# Fitting a nanobody to an XdhC Rossmann domain

The target is an XdhC Rossmann domain-containing protein from a Gemmatimonadota bacterium, and the sequence shown may be just one domain of it. The binder is a nanobody of 118 residues.

Target sequence: MRTATAWDAGPLKTFEPLRADRPPGAAATLTRDGRFMEERLTLAPRVLVFGAGHVGAAIARAAAAAGFRVVVVDDRADYADASRFPDGIAVLAAEVEAALTRYPLTSTDAVVIATRGHRNDALILERVAPSAAGYVGLLGSRRKKIVVTKGLTTAGVPAKSLRRVRVPVGLAIGAVTPEEIAVSVVAELIAWRRRAS

Starting nanobody: QVQLVETGGGLVQPGGSLKLSCAASGSTLSMYSIGWYRQAPGKQRELVATMFLSGYTRSEDSVKGRFTISRDNAKNTVYLQMNSLKPEDTAVYYCNAFNILDGSKNYWGQGTQVTVSS

In silico complex, binder last:
């Protein structure tokens, strides 16, 4: 119920619980004439972090601290262990196809690929680069950007989708530690989130 | 080095079906993404279907709903099931094994001819 009981002449502000998997962007307030007006609540974009190693975990914690809705995915169950993360971070032990079935990507979603090893990066990137995701970032070097661009073109990814793929992911600030890399990535995520404002 | 051999081409009437095979030797196909391409006379080679490393498949708009890519890992073989064939599908069909993060790993078969004619 989005109405509140008033106990004197003053209006009360009320809120309804948000749905866990698809929260609404609205709340209600009472106007002076006694009618209710619906306010829209805008939720932070969702960030899927593939890879729960040191760098991926650091990115996930930093993104959550910055107010993003974070999901960490790793196909290794001992890495995708919820006890390694703050309570506000969702953790999923899954390969990319199961993860995308559970968390279908939309234009308000960001994907950060921080896995170990060349094959896992390719598995995920092939699926997310042509997706609806608004942001796709991959750990790597600037030389990897050239290789990635050519490979995605071969796989039939449209040029417009290629332009949103960031390799290396994160702002070029000289980051070297997992925590510094996480700062550079979250700074870039913030810039992406705010570009429409 | 990966070697790819396409088979299963031939002559078929409009509305008919064919199943192409791409058999690999020298490495396991599950290590690669697989593309099926076709090239009609006088035209550029075009992608028609892809099987990604994850096993996810995509067919291009021109063949969506008619062509299906699948894999048999035990036989180290990828298939292209082609249904509701049209004369416009007449082309040489090529299998391509590639890795998007390693451009040096990009292999092509010799092709197999598909002719759709009454």
């Amino acid at each position: 119920m989005r109405t509140a009981t008033a106990w004197d002449a003053g209006p009360l502000k009320t809120f309804e619980p948000l749905r866990a998997d698809r929260p609404p962007g609205a709340a209600a307030t009472l106007t002076r004439d006694g009618r209710f007006m619906e306010e829209r609540l805008t939720l932070a974009p969702r960030v899927l972090v593939f890879g729960a190693g040191h760098v991926g975990a650091a990115i996930a914690r930093a993104a959550a601290a910055a107010g993003f809705r974070v999901v960490v995915v790793d196909d290794r169950a001992d890495y995708a262990d919820a006890s390694r993360f703050p309570d506000g971070i969702a953790v999923l032990a899954a390969e990319v196809e199961a993860a995308l079935t559970r968390y279908p990507l939309t234009s308000t979603d960001a994907v950060v690929i921080a896995t170990r090893g060349h094959r896992n990066d390719a598995l995920i990137l092939e699926r997310v680069a042509p997706s609806a995701a608004g942001y796709v970032g991959l750990l790597g070097s600037r030389r990897k950007k050239i290789v990635v661009t050519k490979g995605l073109t071969t796989a039939g990814v449209p040029a417009k989708s290629l332009r949103r793929v960031r390799v290396p992911v994160g702002l070029a600030i000289g980051a070297v530690t997992p925590e510094e890399i996480a700062v550079s990535v979250v700074a870039e995520l913030i810039a992406w989130r705010r570009r429409a404002s | 080095q990966v070697q790819l051999v396409e088979t299963g081409g031939g002559l078929v009437q409009p509305g008919g079906s064919l199943k192409l095979s791409c058999a690999a030797s020298g490495s396991t196909l599950s290590m690669y993404s697989i593309g099926w391409y076709r090239q009609a006379p006088g035209k550029q080679r075009e992608l028609v279907a892809t099987m990604f490393l994850s096993g996810y498949t995509r067919s291009e708009d021109s063949v969506k709903g008619r062509f299906t890519i699948s894999r048999d890992n035990a036989k180290n073989t990828v298939y292209l099931q082609m249904n509701s064939l049209k004369p416009e599908d007449t082309a040489v069909y090529y299998c391509n094994a590639f890795n998007i993060l390693d451009g040096s790993k990009n292999y092509w078969g010799q092709g197999t001819q598909v002719t759709v004619s009454s």

The site is mostly helical, taking in target residues V96 and E97 and parts of the stretches H118–R127 and V147–A155. Loops contribute P130 and G156–P158. Numbering is sequential along each chain and follows no antibody scheme.

All structures and binding effects here come from evaluating computer-built interfaces, and none is measured. Each step makes its replacements in the running best. Replaced residues always belong to the binder, and the residues they touch belong to the target.

## Step 1: F52Y and S54R

In CDR2, F52 rests against E126, while S54 hydrogen-bonds to E97 and touches L123. The sequence containing F52Y and S54R is predicted to bind far more loosely, and the starting design stays. The variant cannot be placed reliably. The added hydroxyl or the much longer arginine may crowd the site.

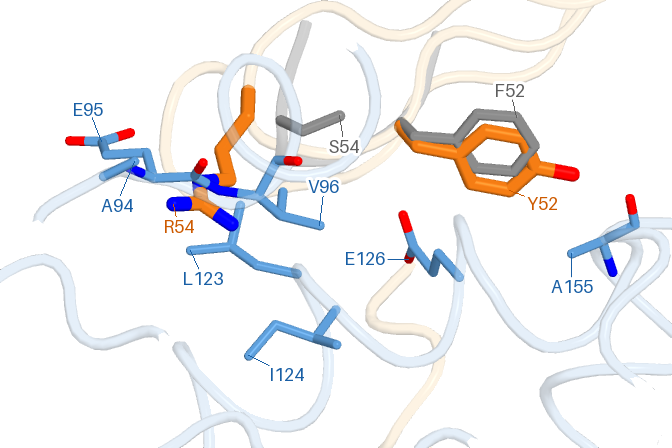
F52Y and S54R are laid onto the earlier pose near target V96, L123 and E126, with old side chains gray, new ones orange and target residues blue. Dashes in these pictures mark polar contacts in a single prediction; the text counts only contacts that most of the models share.

## Step 2: F98L and L101I

In CDR3, F98 lies against T154 and A155, and L101 meets H118, D121, A122 and V148. The new complex is predicted to bind more tightly and becomes the running best.

L98 keeps the same partners, while I101 retains only H118. Binder T50 gains a hydrogen bond to the A155 backbone, and binder F52 reaches A155 and V157. Binder S33 and Y37 lose their hydrogen bonds, and binder L53 leaves A122. The nanobody may be settling closer around A155, though neither replacement can be credited alone.

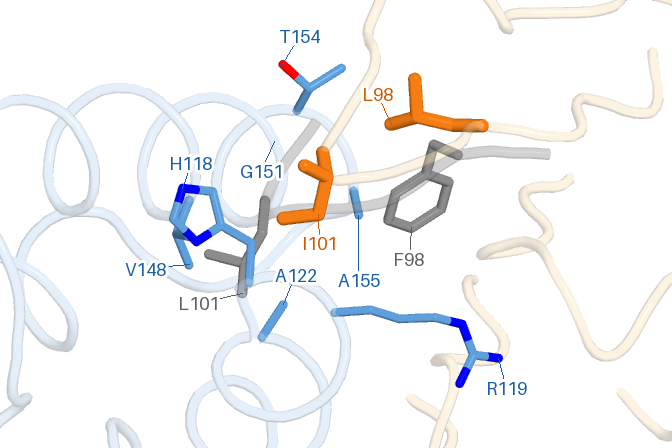
F98L and L101I are shown with target H118, A122, T154 and A155.

## Step 3: M31Y and I101D

M31 in CDR1 grazes R119, and I101 leans on H118. When M31Y and I101D are applied, contact with the target should weaken sharply, so both are dropped. No dependable binding geometry emerges. Aspartate may be costly to bury where an aliphatic group sat, but the tyrosine could also be responsible.

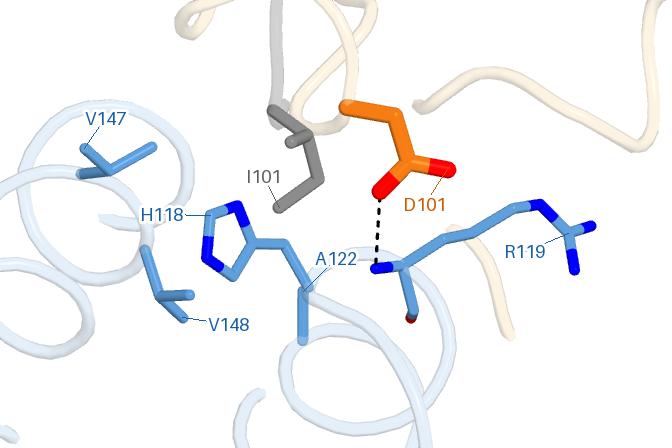
I101D is shown near target H118, R119 and V148.

## Step 4: N99D and G103I

Neither N99 nor G103, both in CDR3, has a lasting partner in the running best. When N99D and G103I are modeled, the complex is stabilized, and both are carried forward. D99 forms a salt bridge with R119, and I103 lies against K150. Both plausibly help: a carboxylate complements arginine, and isoleucine can cover the hydrocarbon stem of lysine.

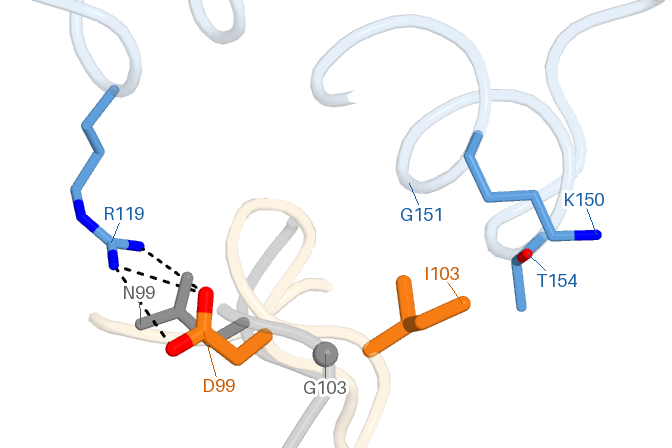
N99D and G103I are shown with target R119 and K150.

## Step 5: L98W and I103V

L98 covers T154 and A155, and I103 touches K150. The sequence containing L98W and I103V is expected to bind much more loosely and is set aside. Its position on the target is uncertain. Tryptophan may be too bulky or valine too short, and this pairing cannot distinguish the two.

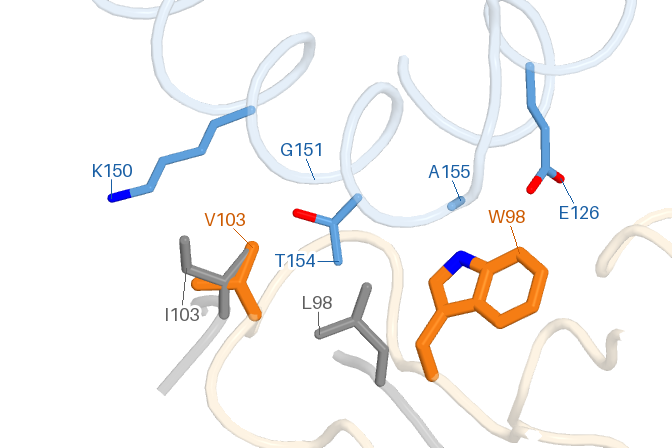
L98W and I103V are shown with target K150, T154 and A155.

## Step 6: R58Y

R58 in CDR2 hydrogen-bonds to the G156 backbone and rests on P158. The R58Y complex is predicted to bind less tightly than the running best, so arginine stays. Y58 only brushes G156 and P158, although binder Y37 regains its hydrogen bond to the T154 backbone and binder T50 settles against A155. A rigid ring may follow this loop less well than an aliphatic chain.

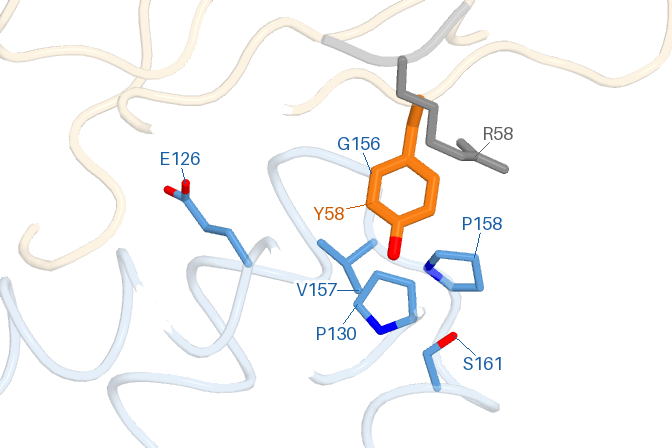
R58Y is shown beside target G156, V157 and P158.

## Step 7: M31E and L53M

M31 skims R119. L53 in CDR2 touches L123 and hydrogen-bonds to E126 through its backbone. With M31E and L53M applied, contact with the target should strengthen, making this the running best.

Both new residues keep their predecessors' contacts, and binder I101 gains V147. These small differences do not clearly explain the result. Glutamate may benefit from the nearby positive charge of R119, or flexible methionine may fit the helix better.

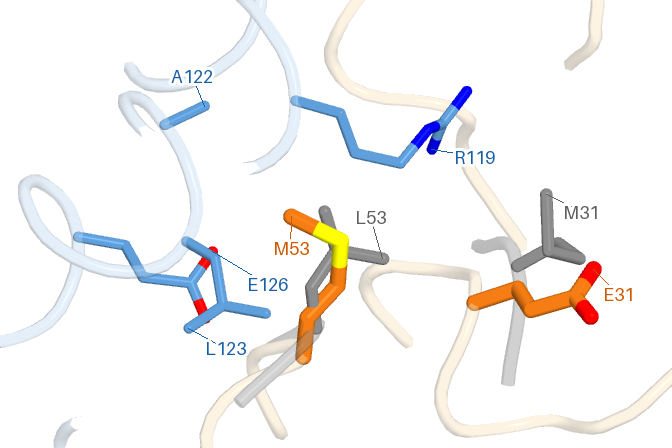
M31E and L53M are shown with target R119, L123 and E126.

## Step 8: Y56R

The ring of Y56 in CDR2 lies against R127 and P130. When Y56R is modeled, the complex is destabilized, and tyrosine is retained. R56 leaves those partners to form a salt bridge with E126, while binder M53 and S54 lose their backbone hydrogen bonds to that glutamate. The new charge pair apparently fails to repay the interactions it displaces.

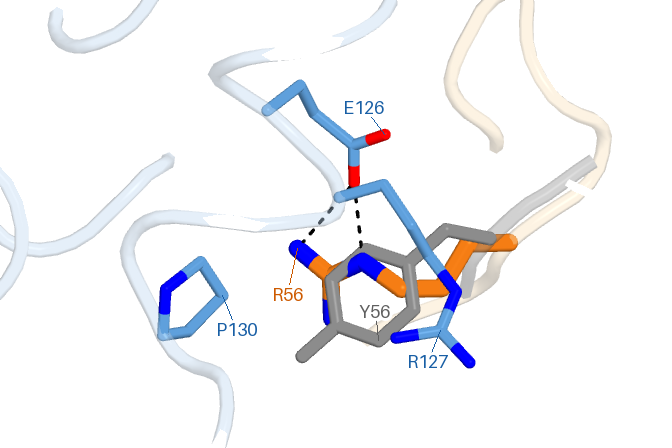
Y56R is shown with target E126, R127 and P130.

## Step 9: R58L

R58 still bonds to the G156 backbone and touches P158. The sequence containing R58L is predicted to bind with about the same tightness, and the running best is unchanged. L58 rests against V157 instead. Nonpolar contact seems able to compensate for the hydrogen bond, so a positive charge appears unnecessary here.

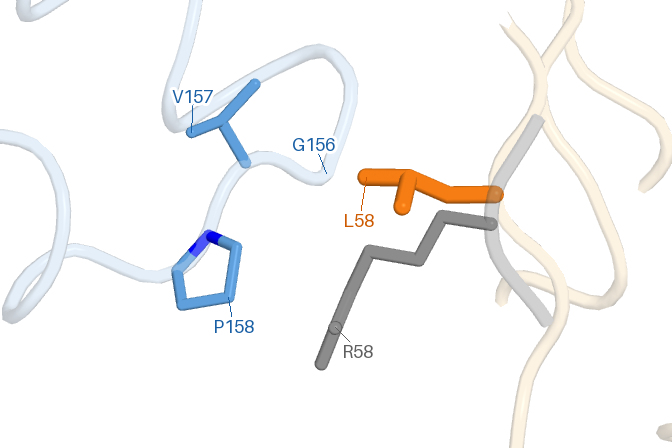
R58L is shown beside target G156, V157 and P158.

## Step 10: M53H and I100R

M53 touches L123 and bonds to E126 through its backbone, while I100 in CDR3 sits against G151 and L152. The complex carrying M53H and I100R is expected to bind far less tightly, and neither is kept. The model finds no convincing arrangement. Both replacements bring polar groups to nonpolar surfaces, where shedding water is probably costly.

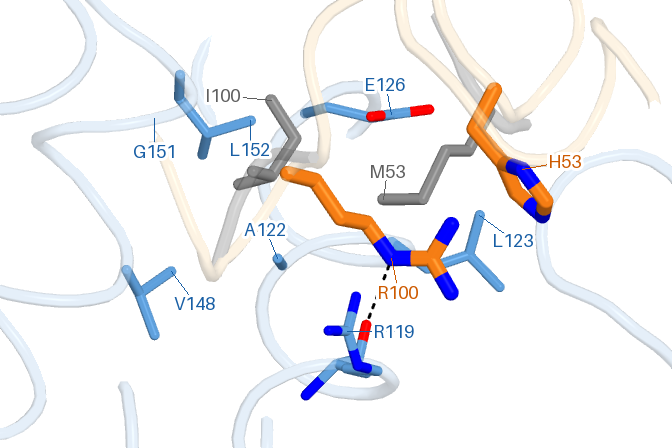
M53H and I100R are shown with target L123, E126, G151 and L152.

## Step 11: S33F and L98I

S33 in CDR1 lightly touches A155, and L98 covers T154 and A155. When S33F and L98I are applied, contact should weaken greatly, so the running best stands. The variant has no trustworthy placement. Phenylalanine may overfill the space beside A155, or isoleucine's branch near the backbone may spoil the fit.

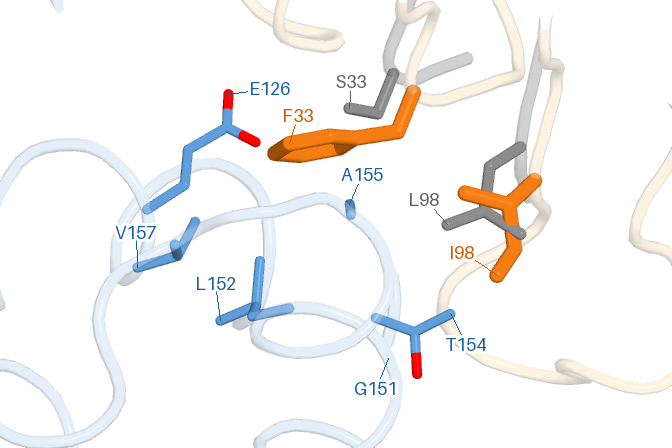
S33F and L98I are shown with target T154, A155 and V157.

## Step 12: S33A

S33 again starts in slight contact with A155. When S33A is modeled, the complex is stabilized, and the replacement is carried forward. A33 also just grazes A155, while binder T50 closes against that residue and binder I101 loses V147. Removing a hydroxyl with no bonding partner on the target may suit this nonpolar spot, though the contacts say little.

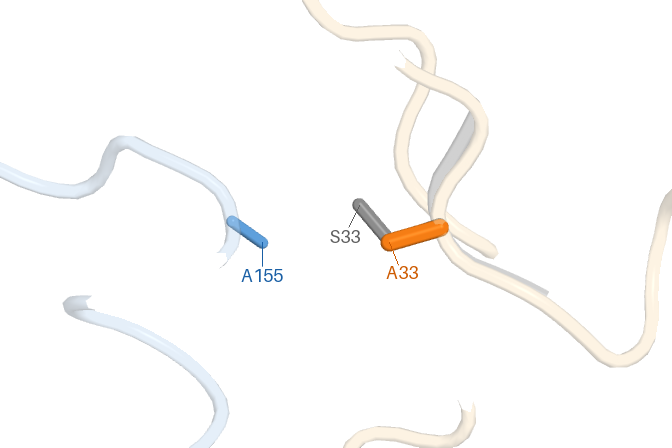
S33A is shown next to target A155.

## Step 13: F52L

F52 spans E126, A155 and V157. The sequence containing F52L is predicted to bind more loosely, so phenylalanine stays. L52 reaches only E126, and binder T50 loses its close fit against A155. New contacts from binder M53 to R119 and binder S54 to R127 do not make up the difference. Leucine is probably too small to bridge the two parts of the site.

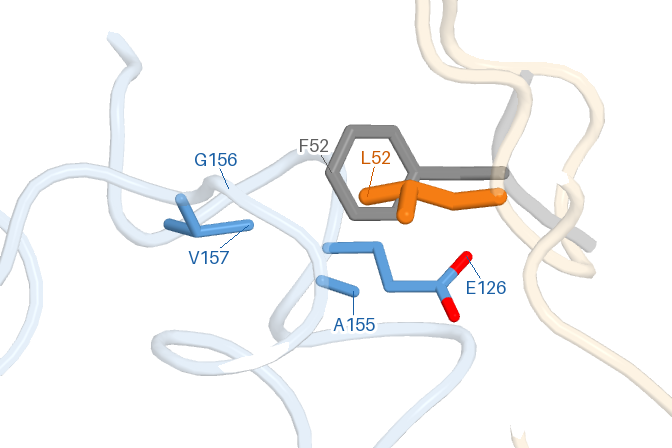
F52L is shown with target E126, A155 and V157.

## Step 14: R58Y

R58 retains its contacts with G156 and P158, now in a design carrying E31, A33 and M53. The R58Y complex is computed to bind less tightly than the running best and is discarded. Y58 rests on G156 but gives up the hydrogen bond and P158. Unlike leucine, it does not pick up V157, which may explain the difference between them.

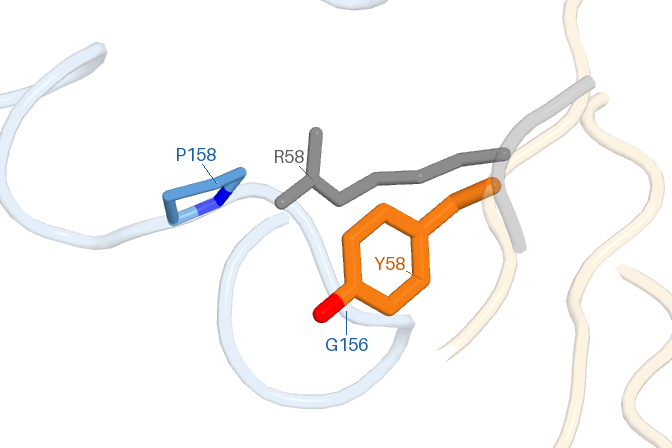
R58Y is shown beside target G156 and P158.

## Step 15: L98S

L98 lies over T154 and A155. When L98S is applied, contact with the target should weaken severely, and leucine is retained. S98 has no persistent partner. Because this replacement comes alone, it suggests that the position needs enough nonpolar bulk to reach the helix.

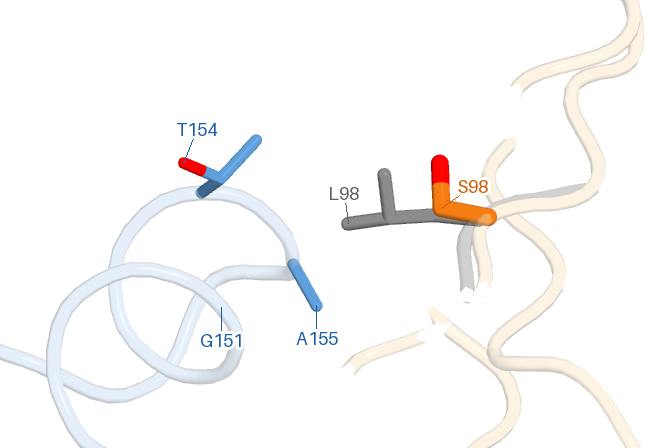
L98S is shown with target G151, T154 and A155.

## The resulting design

The best design overall comes from step 12 and carries M31E, S33A, L53M, F98L, N99D, L101I and G103I. It is predicted to bind far better than the starting nanobody, with a confidently modeled interface.

Final sequence: QVQLVETGGGLVQPGGSLKLSCAASGSTLSEYAIGWYRQAPGKQRELVATMFMSGYTRSEDSVKGRFTISRDNAKNTVYLQMNSLKPEDTAVYYCNALDIIDISKNYWGQGTQVTVSS

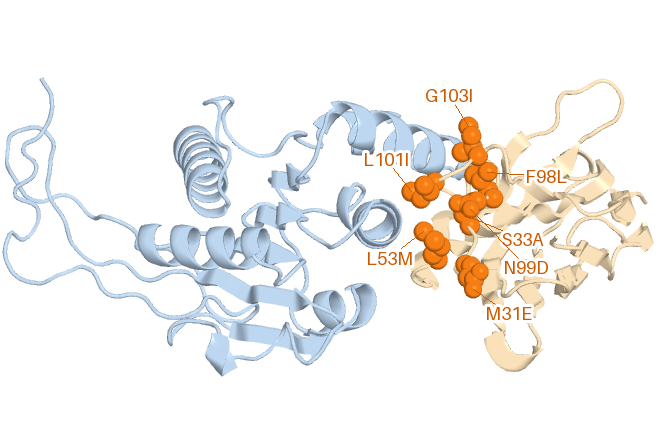
The whole final complex shows the target in pale blue and the binder in pale orange, with side chains that differ from the start as orange spheres.

## What this target wants from a binder

The predictions favor nonpolar coverage of target G151–V157. Binder L98 covers T154 and A155, I100 meets G151 and L152, and the F52 ring bridges E126 to A155 and V157. Binder T50 adds a hydrogen bond to the A155 backbone, and small alanine is preferred to serine at position 33. Position 58 accepts arginine or leucine.

Along target H118–P130, the favored design places binder M53 against L123, keeps Y56 over R127 and P130, and preserves the backbone hydrogen bonds from M53 and S54 to E126. Binder D99 pairs with R119, while I101 and I103 lie against H118 and K150. The residues at 31, 53, 99, 101 and 103 arrived in paired replacements, so their individual value is less certain.

The predictions argue against leucine at 52, arginine at 56, tyrosine at 58 and serine at 98. More tentatively, since the evidence comes from pairs, they discourage large rings at 33 and 98 and charges in place of I100 or I101.